Q: The target is a DUF1971 domain-containing protein from Pseudomonadota, possibly just one domain: MSSPQPPDRFYKATPVFDEHTLPDKLRNAHQTKAGTWGVIRVLEGRLRYVIEETQAETVLTPEHPGLVLPGQLHHVEPLGAMRMQVEFYDHPPALDDEA

The starting design is a 94-residue minibinder: SNDEADEYLFEFLLNITKNTIKKMGVSKKKIKIILNELKKVYKKKKKEKGGKLSKDDEKWVFDKVLTKHLSKKNAEAIKKKVFPVIDEYARLNQ

The two are predicted to dock like this:
């Protein structure tokens, strides 16, 4: 049995936001800085995640985080009560690194 | 370095400050002056510190600006809402 890989780690994360405190910037089209990946973590509830260029929509849940590629225009919309947080990485994140 | 989370924190703290001051009966004009000065002092302090503020630096920015424009009682009421958020953010990211 091989040794487990070290956990991948964000270099920073936002405060936890709810449907009332989610900044307007996140509700409207925006992007990360160059060289920055994001992971949208839903802690409770549901969040709509929209890629602006394609209008592709995904419903994010505690089991289904959202990946943000550097420079990718996107936004989120609460689907009722929710709590969420964004993690920032200076490298592509490994989303399935939990044991 | 990538500091987008720090920018979101500051915007969150500005929103807390704005909403709390509104409840104190402060005029819209004075609220705007306070928020603009918070932005100015934050930016200046960040430049002085090489682009990164410690939690104590962030608390200093709020304390400096709020005590300049508001009574001690009102400034403390806002700091009571703002400082725990700064502390939790630092704990999460350290």
């Amino acid at each position: 049995m091989s040794s487990p890989q070290p956990p991948d780690r964000f270099y920073k994360a936002t405060p936890v936001f709810d449907e009332h405190t989610l900044p307007d910037k996140l509700r409207n089209a925006h992007q990360t800085k160059a060289g920055t990946w994001g992971v949208i973590r839903v802690l409770e509830g549901r969040l709509r995640y929209v890629i602006e260029e394609t209008q592709a929509e995904t419903v994010l849940t505690p089991e289904h985080p959202g990946l943000v590629l550097p420079g990718q225009l996107h936004h989120v919309e609460p689907l009722g009560a929710m709590r969420m947080q964004v993690e920032f990485y200076d490298h592509p994140p490994a989303l399935d690194d939990e044991a | 370095s990538n500091d987008e989370a720090d920018e979101y924190l500051f915007e969150f703290l500005l929103n807390i400050t704005k909403n709390t001051i509104k409840k104190m009966g402060v005029s819209k004009k004075k609220i705007k002056i306070i928020l603009n000065e918070l932005k100015k002092v934050y930016k200046k302090k960040k430049k002085e510190k090489g682009g990164k503020l410690s939690k104590d630096d962030e608390k200093w920015v709020f304390d400096k600006v709020l005590t300049k424009h508001l009574s001690k009682k009102n400034a403390e009421a806002i700091k009571k809402k703002v400082f725990p958020v700064i502390d939790e953010y630092a704990r999460l990211n350290q």

Where does it sit?

A: Binder helices 1 and 4 cover a site including target Pro15, Phe17, Leu26 and Phe88, along with Lys12, Lys25 and Lys33. All structures and outcomes here are a model's predictions, not laboratory measurements. Each binder mutant is compared with the reference, the best design so far.

Q: What do Asp3Arg and Tyr89Glu do together?

A: Asp3, in helix 1, grazes target Lys33; Tyr89, in helix 4, rests against target Thr14 and Pro15. The pair is predicted to destabilize the complex. No reliable pose emerges, and neither substitution can be singled out.

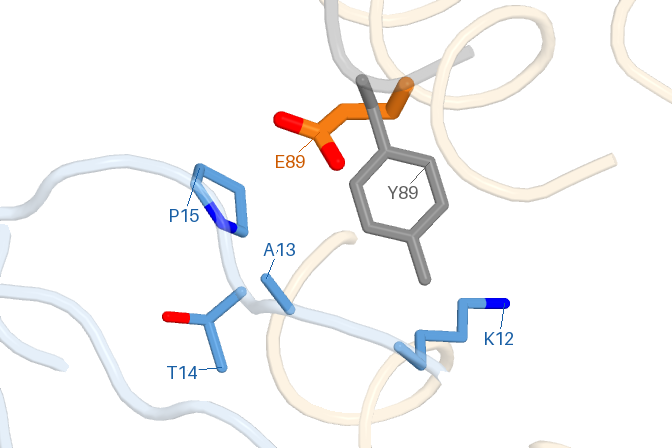
Tyr89Glu, with the old side chain gray, the new orange, and target Lys12, Ala13, Thr14 and Pro15 blue. Dashes in these pictures mark polar contacts in a single prediction; the discussion ignores those that don't recur across predictions.

Q: And Asp3Arg alone?

A: Replacing the aspartate beside target Lys33 makes binding less likely, by the model. The pose is uncertain, but arginine may repel that lysine.

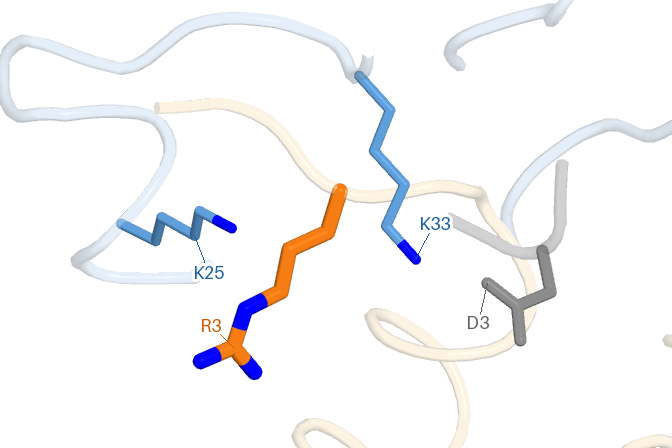
Asp3Arg, overlaid on the earlier design's pose, near target Lys25 and Lys33.

Q: What about Phe12Trp?

A: Phe12, in helix 1, touches target Pro15, Phe17 and Thr21. Tryptophan is predicted to destabilize the complex. The binder cannot be placed reliably; perhaps the double ring is too bulky.

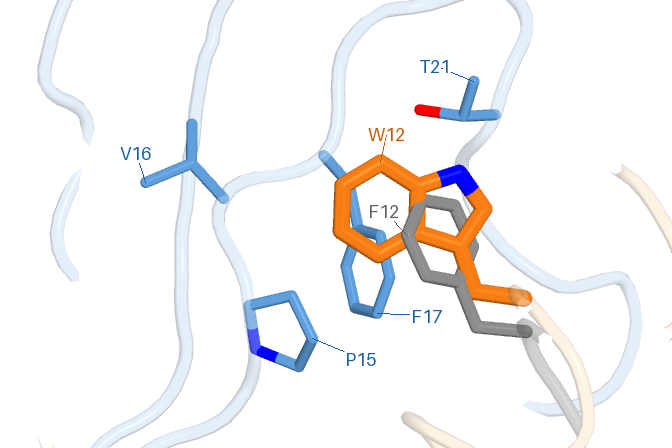
Phe12Trp beside target Pro15, Phe17 and Thr21.

Q: How does Asn93Val fare?

A: Asn93, in helix 4, touches target Lys12 and hydrogen-bonds to the backbone of target Ala13. By the model, this mutant is far less likely to bind. Its pose is unresolved, but valine's side chain cannot make that bond, a plausible cause.

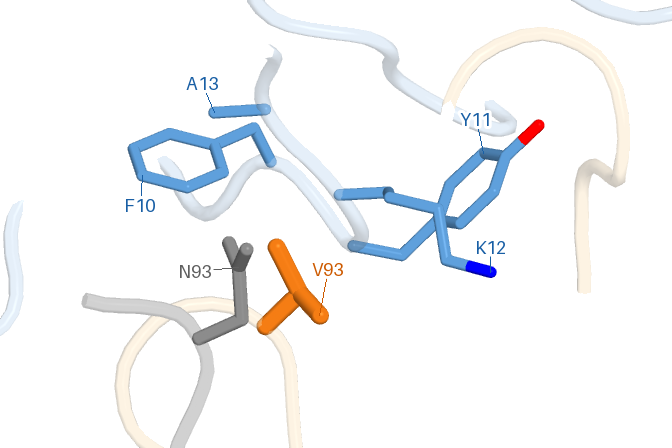
Asn93Val beside target Lys12 and Ala13.

Q: What about Asn19Ile with Leu92Ala?

A: Asn19, in helix 1, has no lasting target contact; Leu92, in helix 4, touches target Ala13. The pair is predicted to stabilize the complex greatly and becomes the reference. Ile19 meets target His20, Ala92 makes no consistent contact, and binder Asn15 gains a hydrogen bond to target Thr21's backbone. Nonpolar packing farther along helix 1 may help, though neither substitution is isolated.

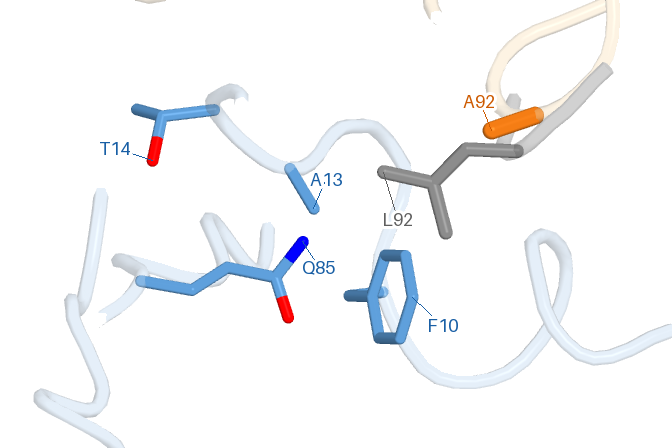
Leu92Ala near target Ala13 and Thr14.

Q: What does Asp3Gln do?

A: Asp3 still brushes target Lys33. The model rates this mutant less likely to bind. Glutamine keeps the glancing contact, while binder Asn2 loses hydrogen bonds to target Tyr11 and Thr36. As with arginine, removing negative charge near the lysine may be the cost.

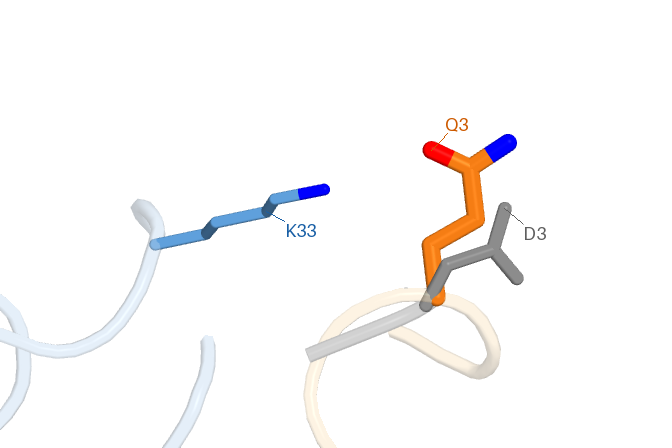
Asp3Gln beside target Lys33.

Q: And Phe12His?

A: Phe12 lies against target Pro15, Phe17 and Thr21. Histidine is predicted to stabilize the complex and is carried forward. It keeps those contacts and hydrogen-bonds to Thr21, suggesting that a compact, polar ring suits this spot. Binder Tyr8 and Asn15 gain packing against target Pro23 and Thr21, respectively. Binder Asn2 again loses its hydrogen bonds, so they seem dispensable.

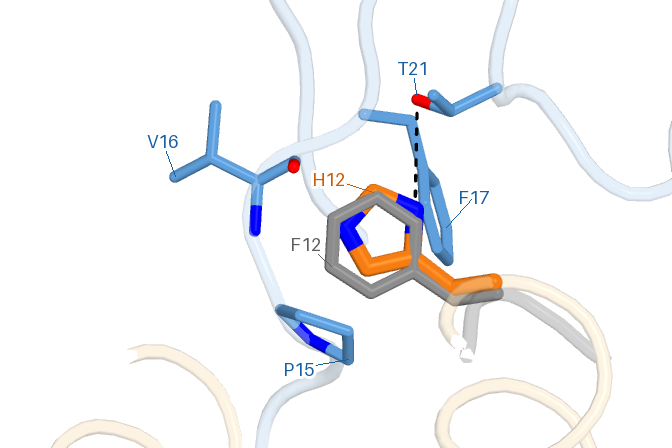
Phe12His beside target Pro15, Phe17 and Thr21.

Q: What happens with Leu9Asp and Asn15Gln?

A: In helix 1, Leu9 covers target Pro15, while Asn15 touches target Thr21 and bonds to its backbone. Strong destabilization of the complex is predicted. Gln15 hydrogen-bonds to the backbones of target His20 and Asp24, and binder Lys18 forms a salt bridge with that aspartate, but binder His12 loses target Thr21. That loss, or Asp9's charge against the nonpolar proline, may outweigh the gains.

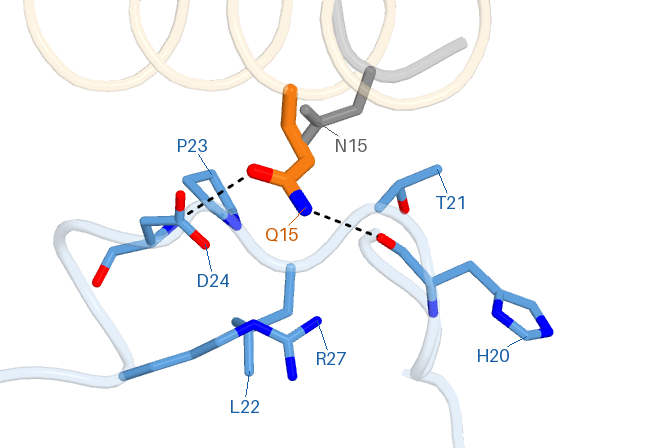
Asn15Gln near target His20, Thr21, Pro23 and Asp24.

Q: And Leu9Ser with Glu11His?

A: Leu9 touches target Pro15; nearby Glu11 touches target Pro23 and hydrogen-bonds to target Asp24's backbone despite their like charges. Binding becomes much less likely, by the model. No dependable pose results; lost packing, lost hydrogen bonding or both could be responsible.

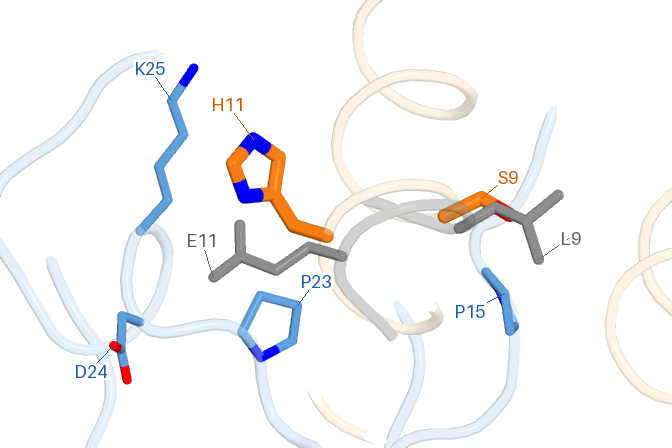
Leu9Ser and Glu11His near target Pro15, Pro23 and Asp24.

Q: What about Glu76Lys?

A: Glu76, in helix 4, has no persistent target contact. Predicted stability is essentially unchanged, so the reference stays. Binder Asn2 regains its bond to target Tyr11, but lysine finds no partner, probably because it lies outside the interface.

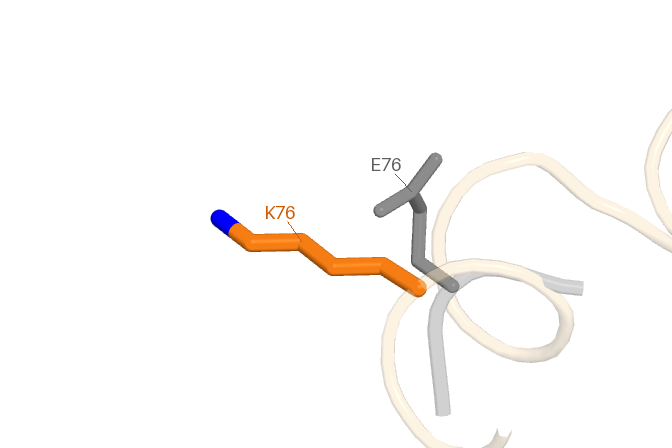
Glu76Lys, with no target residue close enough to draw.

Q: How do Ser1Arg and His12Ile fare?

A: Ser1, in the terminal loop, grazes target Lys33; His12 touches target Pro15 and Phe17 and bonds to Thr21. Together the substitutions are predicted to destabilize the complex. Arg1 meets target Tyr11 and forms a salt bridge with target Asp90, and binder Asn2 recovers its hydrogen bonds. Ile12 keeps the packing but lacks histidine's hydrogen bond, which may matter more.

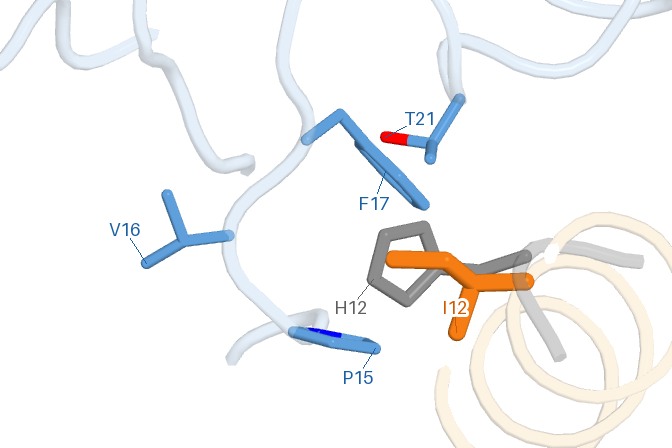
His12Ile beside target Pro15, Phe17 and Thr21.

Q: What about Tyr8Met with Ile16Trp?

A: In helix 1, Tyr8 nestles among target Thr14, Pro23, Lys25, Leu26 and Phe88, while Ile16 skims target Thr21. This mutant is far less likely to bind, by the model. Met8 touches only target Phe17 and Leu26, and Trp16 leans on Thr21. Reduced packing or tryptophan's bulk could be to blame.

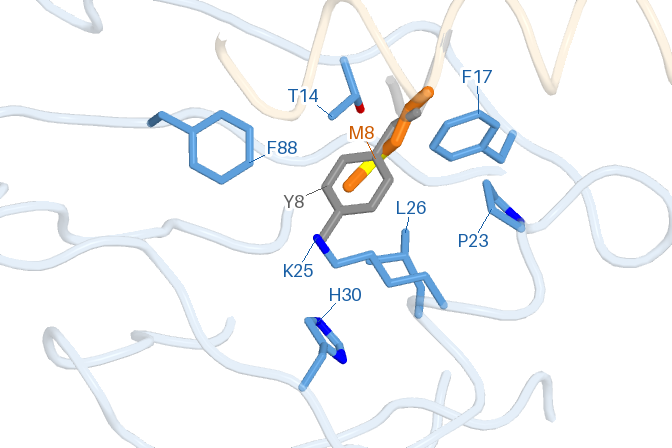
Tyr8Met among target Phe17, Pro23, Leu26 and Phe88.

Q: And His12Trp?

A: His12 sits against target Pro15 and Phe17, bonded to Thr21. Tryptophan is predicted to destabilize the complex severely. Again it yields no trustworthy pose, consistent with limited room here.

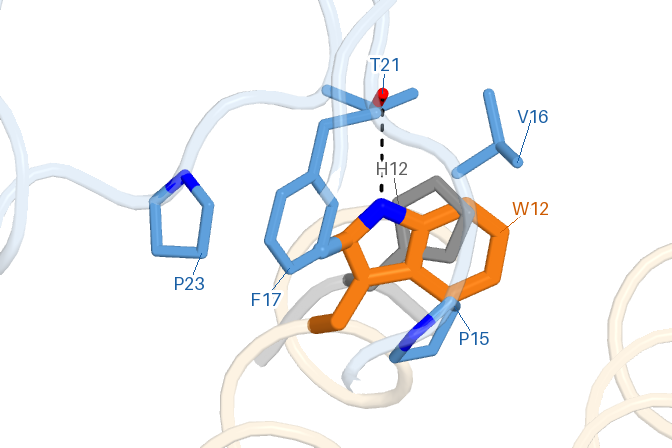
His12Trp beside target Pro15, Phe17 and Thr21.

Q: What does Tyr8Leu do?

A: Tyr8 contacts target Thr14, Pro23, Lys25, Leu26 and Phe88. The model finds this mutant more likely to bind, and it becomes the reference. Leucine touches the same residues, so contacts alone do not explain the gain. Its compact, branched shape may fit this largely nonpolar patch better.

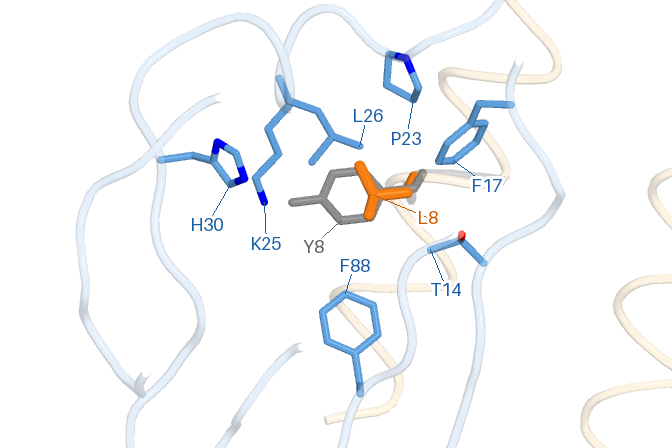
Tyr8Leu among target Thr14, Pro23, Lys25, Leu26 and Phe88.

Q: How about His12Met with Asn93Met?

A: His12 hydrogen-bonds to target Thr21, and Asn93 to target Ala13's backbone. The prediction is a greatly destabilized complex. The methionines preserve the packing but lose both bonds, which probably matters, though their shares cannot be separated.

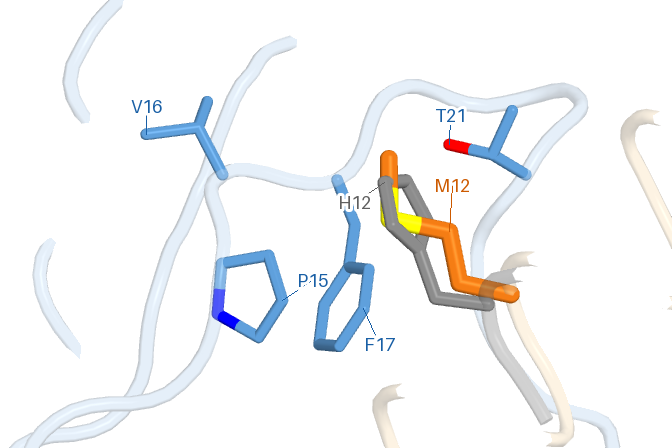
His12Met beside target Pro15, Phe17 and Thr21.

Q: And His12Val?

A: His12 combines its bond to target Thr21 with packing there and against target Pro15 and Phe17. With valine, binding is far less likely, by the model. Those neighbors remain in contact, but the bond disappears and binder Leu8 loses target Lys25. Nonpolar contact apparently cannot replace the ring and its hydrogen bond.

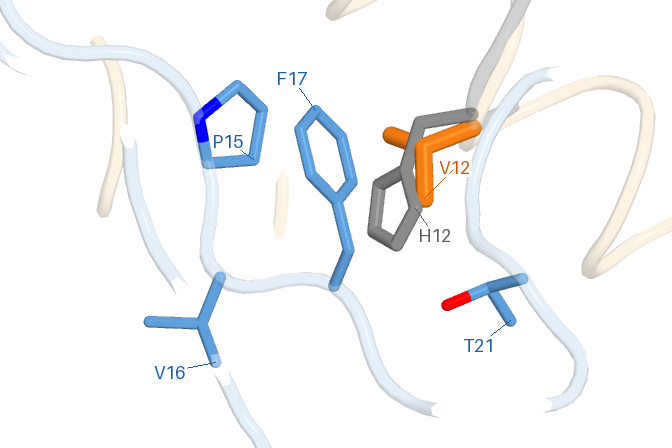
His12Val beside target Pro15, Phe17 and Thr21.

Q: What about Glu7Gly with Leu8Glu?

A: Glu7, in helix 1, forms a salt bridge with target Lys25; Leu8 occupies the patch around target Leu26 and Phe88. The pair is predicted to destabilize the complex sharply. The pose is unreliable, but burying a charge, losing the bridge or loosening the helix with glycine could each contribute.

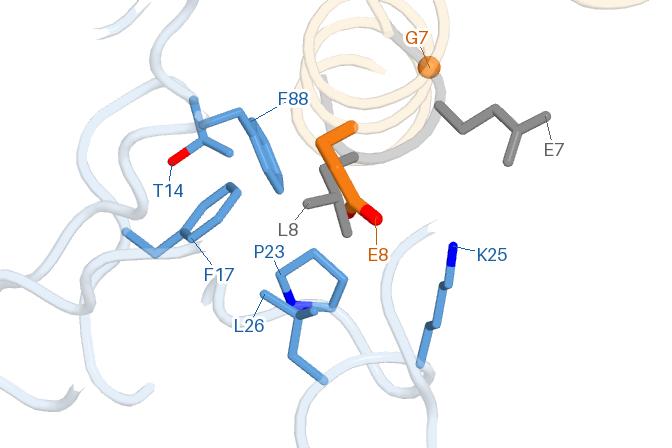
Glu7Gly and Leu8Glu near target Lys25, Leu26 and Phe88.

Q: Which design is best overall?

A: The one carrying Tyr8Leu, Phe12His, Asn19Ile and Leu92Ala. Its interface is confidently predicted, and by the model it is far more likely to bind than the start.

Its sequence is: SNDEADELLFEHLLNITKITIKKMGVSKKKIKIILNELKKVYKKKKKEKGGKLSKDDEKWVFDKVLTKHLSKKNAEAIKKKVFPVIDEYARANQ

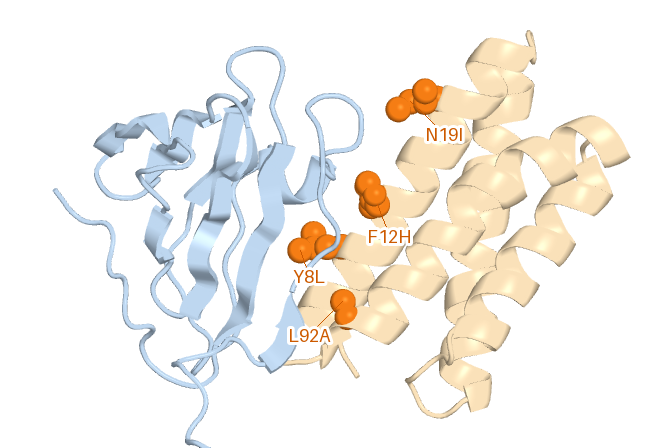
The final complex, with the target pale blue, the binder pale orange and side chains differing from the start as orange spheres.

Q: What does this target want from a binder?

A: The predictions favor an interface carried mainly by helix 1. Binder position 8 prefers leucine against target Leu26 and Phe88, and position 12 prefers histidine, packing while bonding to target Thr21. In helix 4, they favor keeping Asn93's bond to target Ala13's backbone. Binder Asp3, Asp6 and Glu7 pair with target Lys33, Lys12 and Lys25, respectively, though only Asp3 is varied alone.

Paired substitutions give less direct support for nonpolar packing by binder Leu9 and Tyr89 on target Pro15 and by binder Ile19 on target His20, and for binder Glu11 and Asn15 bonding to the target backbone. The predictions disfavor tryptophan or aliphatic side chains at binder position 12, removing the acid at 3, valine at 93 and, more tentatively, acids at 8, 9 or 89.